# Fitting a minibinder to a sheet edge in a bacterial PEGA domain

The edge of a β-sheet poses two chemical problems at once. Its backbone offers hydrogen bonds that demand precise alignment, while the side chains beside it form an uneven surface to cover. On this target, a bacterial PEGA domain-containing protein, that surface mixes aromatic and aliphatic groups with nearby charges.

Target sequence: MKPTLIFSLLTLLLLSSACSSTPKVIPLKVYSEPAGAYVIYRVSSTSGDVPWVYLGTTPLESTLQVDSDMAKNTSKLSVRVMKEGYFDSKKEWDAEKLKKESKQRKMLFWNPSLVEHQAR

Starting minibinder, 85 residues: GIEIILELEKPNARLRITRDKETGLYEFELIFKKKEGGKLVTKSAALSNIPEKDAKGFLRLFLSDPEVKEHLTEEEIEKFRRVFE

The two are predicted to dock like this:
């Protein structure tokens, strides 16, 4: 076996050893009027209900980490904004909406105007 | 470890407040029975990842939910409301 072939093969192996696995991160910005509403989210699949997870209060700037396998299994992302004295607001993104808004804005954005309860 | 802060067990419902001792984050969990399609099904409503600074206000909102109120007396609700002062 010629020394040149061994050297070339070793160089190729070193170049091909780079492996990149990048998690997908989607920025999420949630606001409300009035501010100070609690934000919870849930990623649903076809396999049933999952718990809601608290993110914080509006104005909220956070990230959702979605690796490739979870993104393929996600049927819907649900976000709820909740404030005492106001009706809950909910926004859902299916896979099509996630793709569309991610391309247009590079983020998920939502800024509901909350509706106050009528006390009577 | 998980610390149970307050728990109420009833025949058709369980309400629990827990804290993760390592993170200090709270979870509110209601497990209840509901009729669906003529059968009694166990349901769970849980809210996790709640820091202490938000726990009092969010618990008040959680306890105001009609589904939660359906299973608790006013005295029981007040006992839970006082968990965070």

The binder's fourth strand pairs with the target, with Ala46 and Ser48 bonding to the backbone of target Trp52 and Tyr54. Its first helix lies across target Tyr38, Ile40, Tyr54 and Met82.

All structures and effects here are computed, not measured: each outcome comes from comparing predicted interfaces. Every round makes a change to the parent, the best design so far.

## Round 1: Ile50Val

Ile50Val is expected to hurt. Ile50, at the end of the binder's pairing strand, rests against target Tyr54. Valine is one carbon shorter and may cover that ring less well, but the variant has no reliable predicted placement to confirm this.

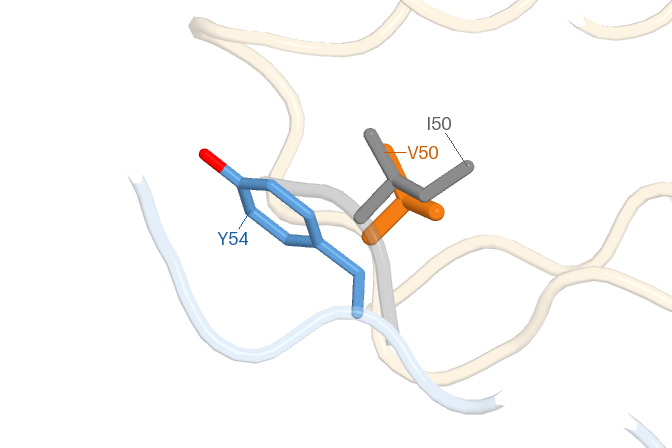
Ile50Val beside target Tyr54, with the old side chain gray, the new one orange and target residues blue. These views use one predicted model apiece and draw its polar contacts as dashes; the text follows the consensus of the predictions, so the two can differ.

## Round 2: Asp54Trp

Asp54Trp is expected to hurt badly. In the binder's helix, Asp54 both touches target Tyr54 and hydrogen-bonds to it. With tryptophan the binding arrangement becomes uncertain, plausibly because a bulky ring replaces a compact hydrogen-bond acceptor.

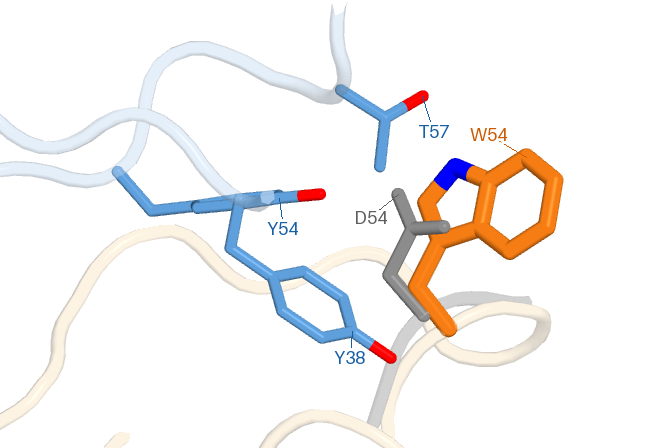
Asp54Trp laid onto the parent's pose, with target Tyr38, Tyr54 and Thr57.

## Round 3: Asn49Leu

On the pairing strand, Asn49Leu is expected to hurt. Asparagine lies against target Val53 and hydrogen-bonds to the backbone of target Tyr54. Leucine's side chain cannot make that bond, though without a dependable model of the complex the cause stays open.

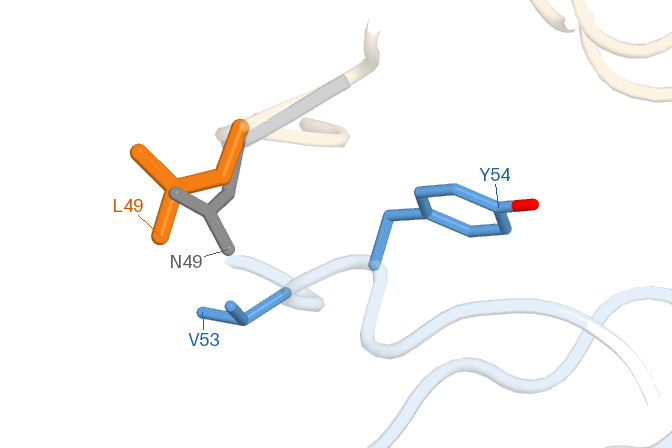
Asn49Leu near target Val53 and Tyr54.

## Round 4: Leu47Phe

Leu47Phe is expected to help, and the variant becomes the parent. Both side chains reach from the strand to target Ile40 and Trp52. Since the partners stay the same, the gain probably comes from a broad aromatic ring fitting this hydrophobic patch more fully.

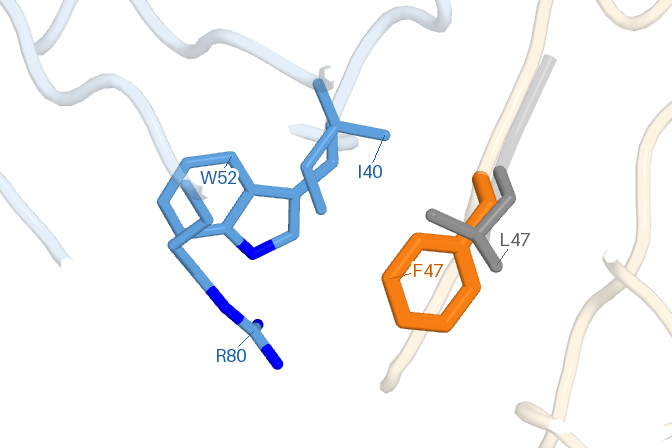
Leu47Phe with target Ile40, Trp52 and Arg80.

## Round 5: Asn49Met

Asn49Met is expected to make little difference, so the parent keeps asparagine. Methionine holds the contact with target Val53 but gives up the bond to the target's Tyr54 backbone. That bond therefore seems dispensable if the replacement packs suitably.

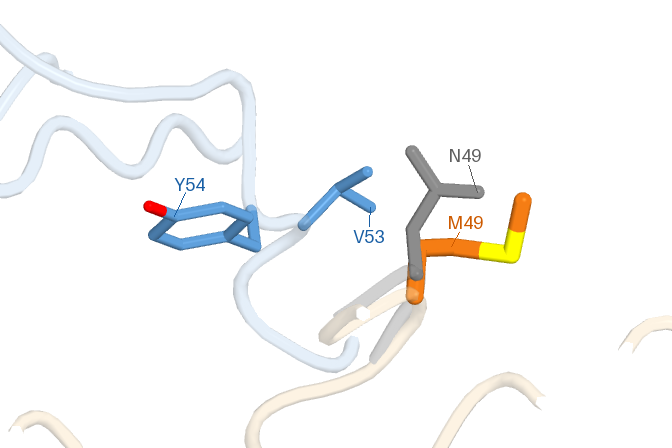
Asn49Met beside target Val53 and Tyr54.

## Round 6: Phe47Gln

Replacing the strand's ring through Phe47Gln is expected to hurt. Glutamine still reaches target Ile40 and Trp52, but a polar amide is presumably a poorer partner for them. Touching the same residues does not guarantee an equally favorable interaction.

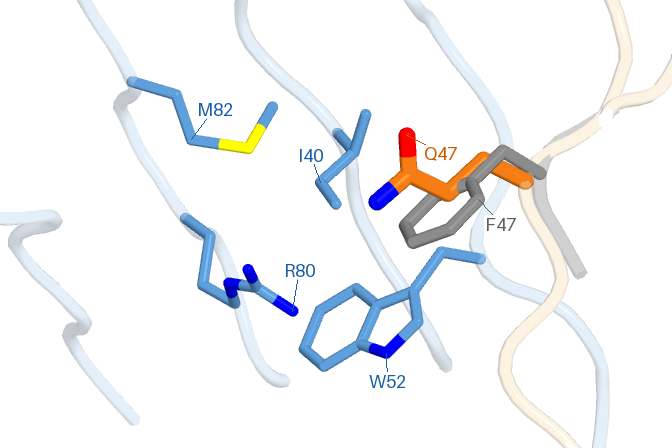
Phe47Gln among target Ile40, Trp52, Arg80 and Met82.

## Round 7: Asn49Ile

Asn49Ile is expected to hurt severely. Where asparagine engages target Val53 and Tyr54, isoleucine leaves the binder without a trustworthy placement. Because methionine is tolerated, shape is a likelier cause than lost polarity: branched isoleucine and leucine may fit where a flexible chain does only with strain.

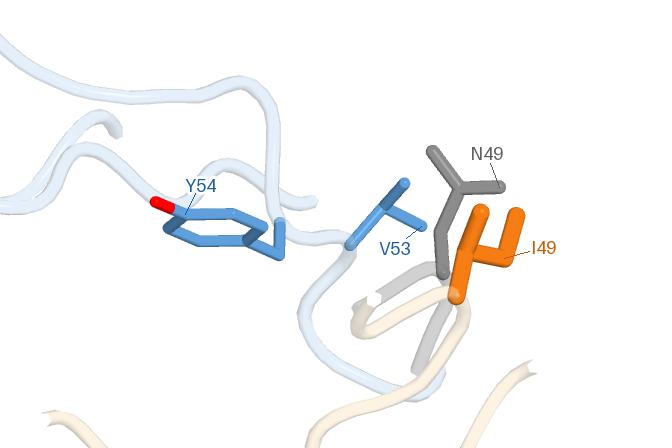
Asn49Ile next to target Val53 and Tyr54.

## Round 8: Lys43Arg

Lys43Arg is expected to help and is carried forward alongside Phe47. Lysine, early in the pairing strand, has no lasting target contact, whereas arginine just grazes Asp49 in a target loop. Its broad, positive guanidinium group may reach the carboxylate more readily, although so light a contact is thin evidence.

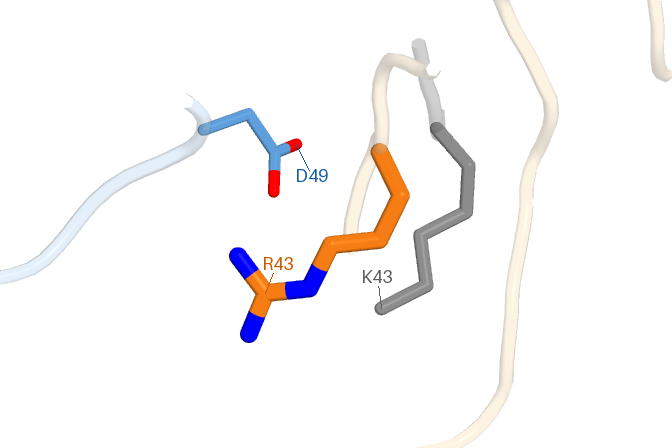
Lys43Arg near target Asp49.

## Round 9: Ser48Phe

Ser48Phe is expected to hurt greatly. Phenylalanine preserves the backbone pairing with target Trp52 and Tyr54 and meets target Pro51, but loses serine's additional bond to the Trp52 backbone.

Elsewhere, binder Ala46 leaves that proline, and binder Ser44 and Asn49 lose their bonds to target Asp49 and Tyr54, respectively. The ring appears to unsettle much of the strand.

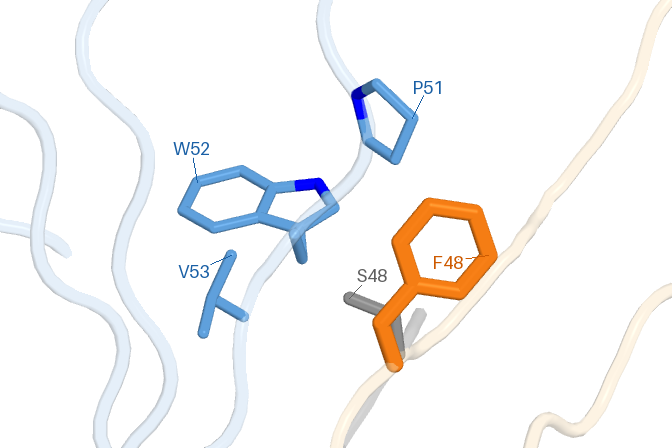
Ser48Phe with target Pro51, Trp52 and Val53.

## Round 10: Arg60His

Arg60His is expected to be roughly neutral and is not kept. Arginine on the binder's helix forms a salt bridge with target Glu84, while histidine finds no steady partner. The bridge apparently contributes little, as is common for charge pairs exposed to water.

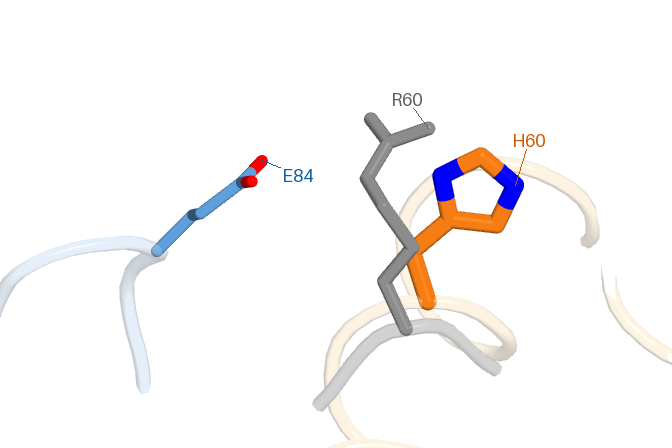
Arg60His near target Glu84.

## Round 11: Arg43Ser

Shortening the side chain with Arg43Ser is expected to hurt. The glancing contact with target Asp49 disappears, as does binder Ser44's backbone hydrogen bond to the same residue. Arginine may thus help hold this end of the strand near the target loop.

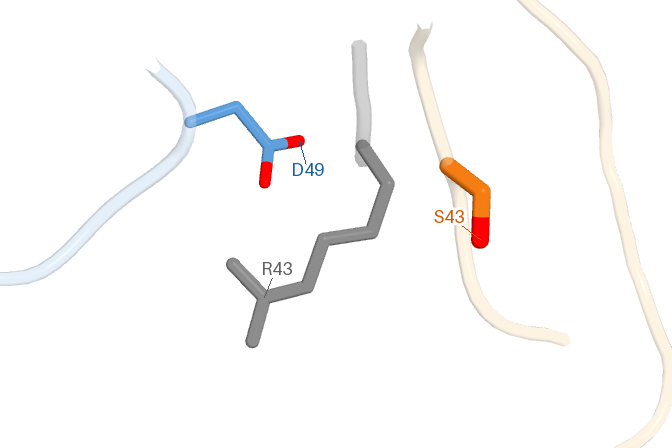
Arg43Ser with target Asp49.

## Round 12: Arg60Trp

Arg60Trp is expected to hurt. Tryptophan drops the salt bridge to target Glu84 and gains no stable contact. Histidine loses the same bridge without evident cost, so the contacts do not explain this result.

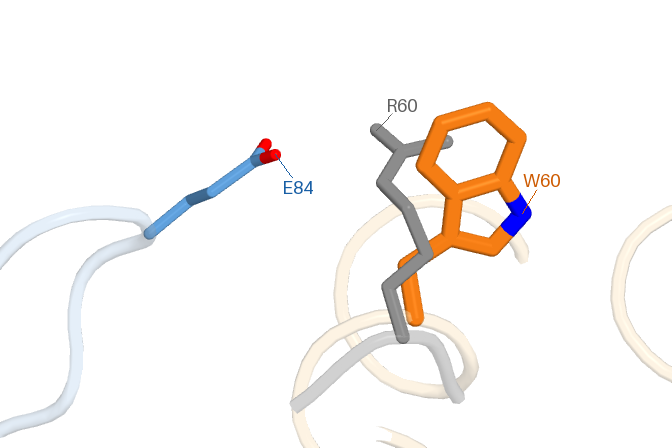
Arg60Trp beside target Glu84.

## Round 13: Leu61Gln

In the helix, Leu61Gln is expected to hurt sharply. Leucine sits against target Tyr38, Met82 and Glu84. Glutamine keeps the first two, touches target Lys83 and bonds to the Glu84 backbone, while binder Asp54 loses contact with Tyr38. The new bond probably cannot repay the cost of burying an amide among nonpolar groups.

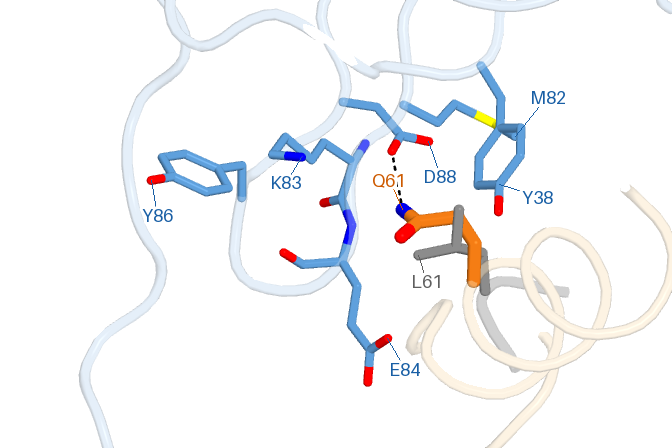
Leu61Gln among target Tyr38, Met82, Lys83 and Glu84.

## Round 14: Phe47Leu

The reversal Phe47Leu is expected to hurt a great deal. Phenylalanine spans target Ile40 and Trp52, but in this parent leucine reaches only Ile40. Together with the glutamine result, this suggests the position needs breadth as well as hydrophobicity.

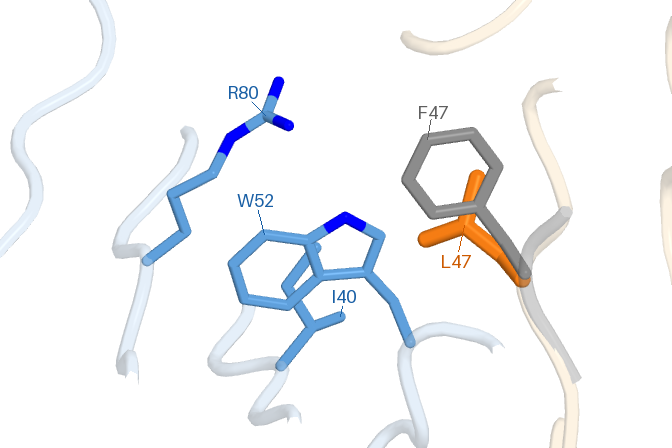
Phe47Leu with target Ile40, Trp52 and Arg80.

## Round 15: Arg60Lys

Little change is expected from Arg60Lys, and arginine stays. Lysine retains the salt bridge to target Glu84 without arginine's packing against it. Arginine, lysine and histidine all fare similarly, suggesting a position that accepts several polar side chains.

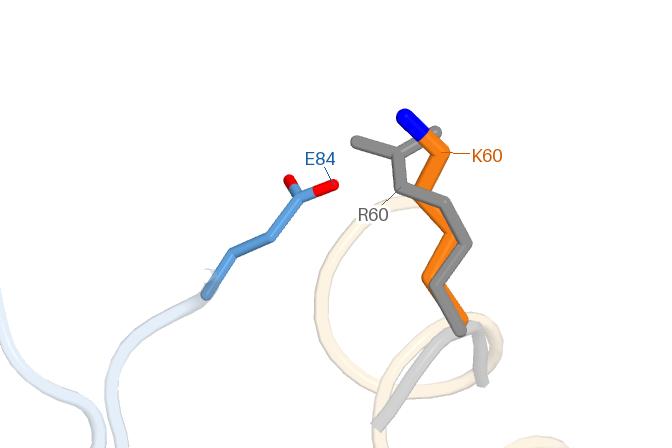
Arg60Lys next to target Glu84.

## Round 16: Gly57Met

Gly57Met is expected to hurt. Glycine in the helix only brushes target Tyr38. Methionine presses against target Tyr38 and Glu84, but binder Leu61 loses both of those contacts. The added side chain seems to compete with a neighbor for the same surface.

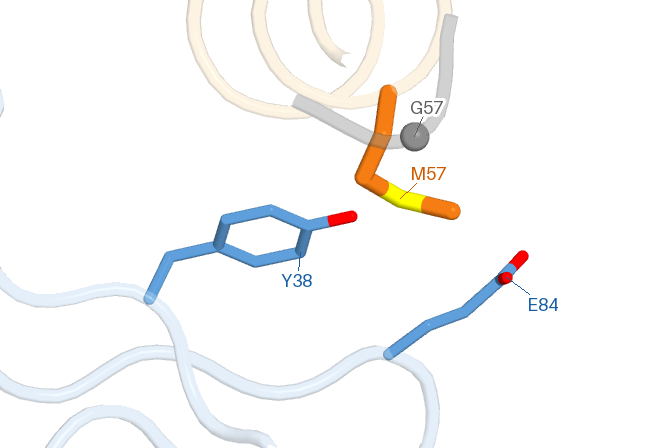
Gly57Met with target Tyr38 and Glu84.

## Round 17: Leu61Trp

Leu61Trp is expected to hurt. Tryptophan keeps target Tyr38 and Met82 and trades the Glu84 contact for a hydrogen bond to target Asp88. The backbones of binder Gly57 and Phe58 gain bonds to Tyr38, while binder Asp54 stops touching it. The larger ring may shift the helix into a poorer fit despite the added bonds.

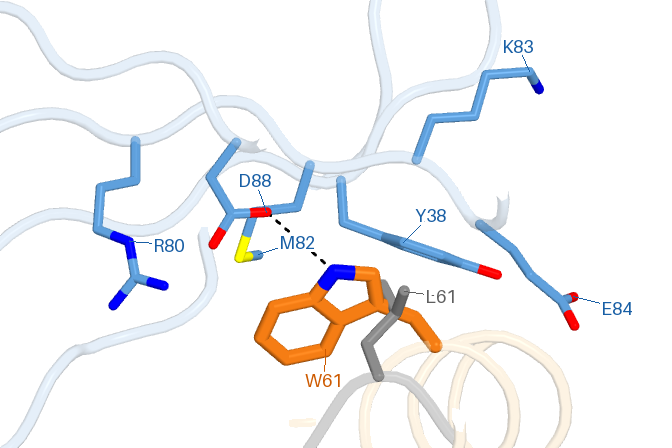
Leu61Trp among target Tyr38, Met82, Glu84 and Asp88.

## Round 18: Phe58Leu

Phe58Leu is expected to help greatly and joins the parent. From the helix, phenylalanine contacts target Tyr38, Ile40, Tyr54 and Met82, whereas leucine keeps only the tyrosines. However, binder Phe47 now reaches Met82, and binder Asp65 forms a salt bridge with target Arg80. A smaller side chain likely lets the surrounding interface settle closer.

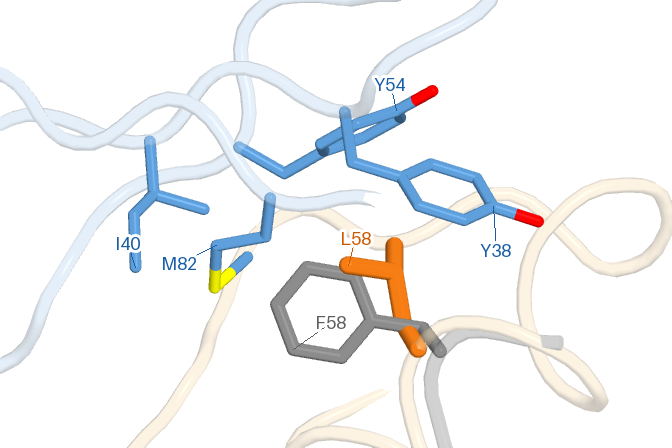
Phe58Leu with target Tyr38, Ile40, Tyr54 and Met82.

## Round 19: Leu58Trp

Leu58Trp is expected to hurt badly, so leucine stays. Tryptophan adds target Ile40 and Met82 to the two tyrosines, and binder Ile50 regains target Tyr54. Yet binder Phe47 loses Met82, and the bridge from binder Asp65 to target Arg80 breaks. This supports the inference that bulk here obstructs better contacts elsewhere.

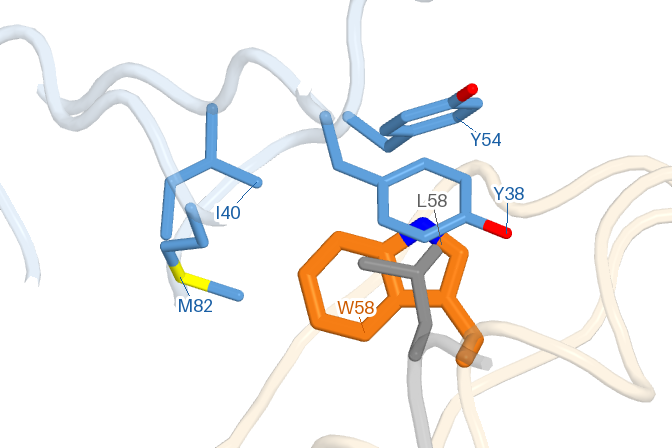
Leu58Trp among target Tyr38, Ile40, Tyr54 and Met82.

## The final design: Lys43Arg+Leu47Phe+Phe58Leu

The best design of the series carries Lys43Arg+Leu47Phe+Phe58Leu. Together these changes are expected to help greatly relative to the start, and the interface is predicted with confidence.

Final sequence: GIEIILELEKPNARLRITRDKETGLYEFELIFKKKEGGKLVTRSAAFSNIPEKDAKGLLRLFLSDPEVKEHLTEEEIEKFRRVFE

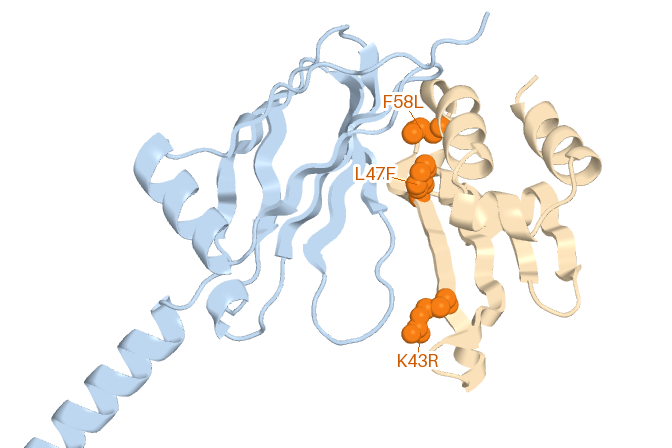
The final complex, with the target pale blue, the binder pale orange and its changed side chains Arg43, Phe47 and Leu58 as orange spheres.

## What this target wants from a binder

The predictions favor a strand that pairs with target Trp52 and Tyr54 through binder positions 46 and 48, with small, polar serine preferred to phenylalanine at 48. Binder position 47 does best with phenylalanine, covering target Ile40, Trp52 and Met82. Elsewhere on the strand, they favor arginine at 43, isoleucine over valine at 50, and asparagine or methionine over leucine or isoleucine at 49.

On the binder's helix, moderate size is favored: Asp54 bonding to target Tyr54, glycine at 57, Leu58 against target Tyr38 and Tyr54, and Leu61 against target Tyr38 and Met82. Beyond the helix, binder Asp65 pairs with target Arg80, though no change tests that bridge alone. Binder position 60 tolerates arginine, lysine or histidine.

The predictions argue against glutamine at the binder's hydrophobic positions 47 and 61, and against tryptophan at 54, 58, 60 or 61. Above all, they disfavor bulk that gains contacts for one residue at the expense of its neighbors.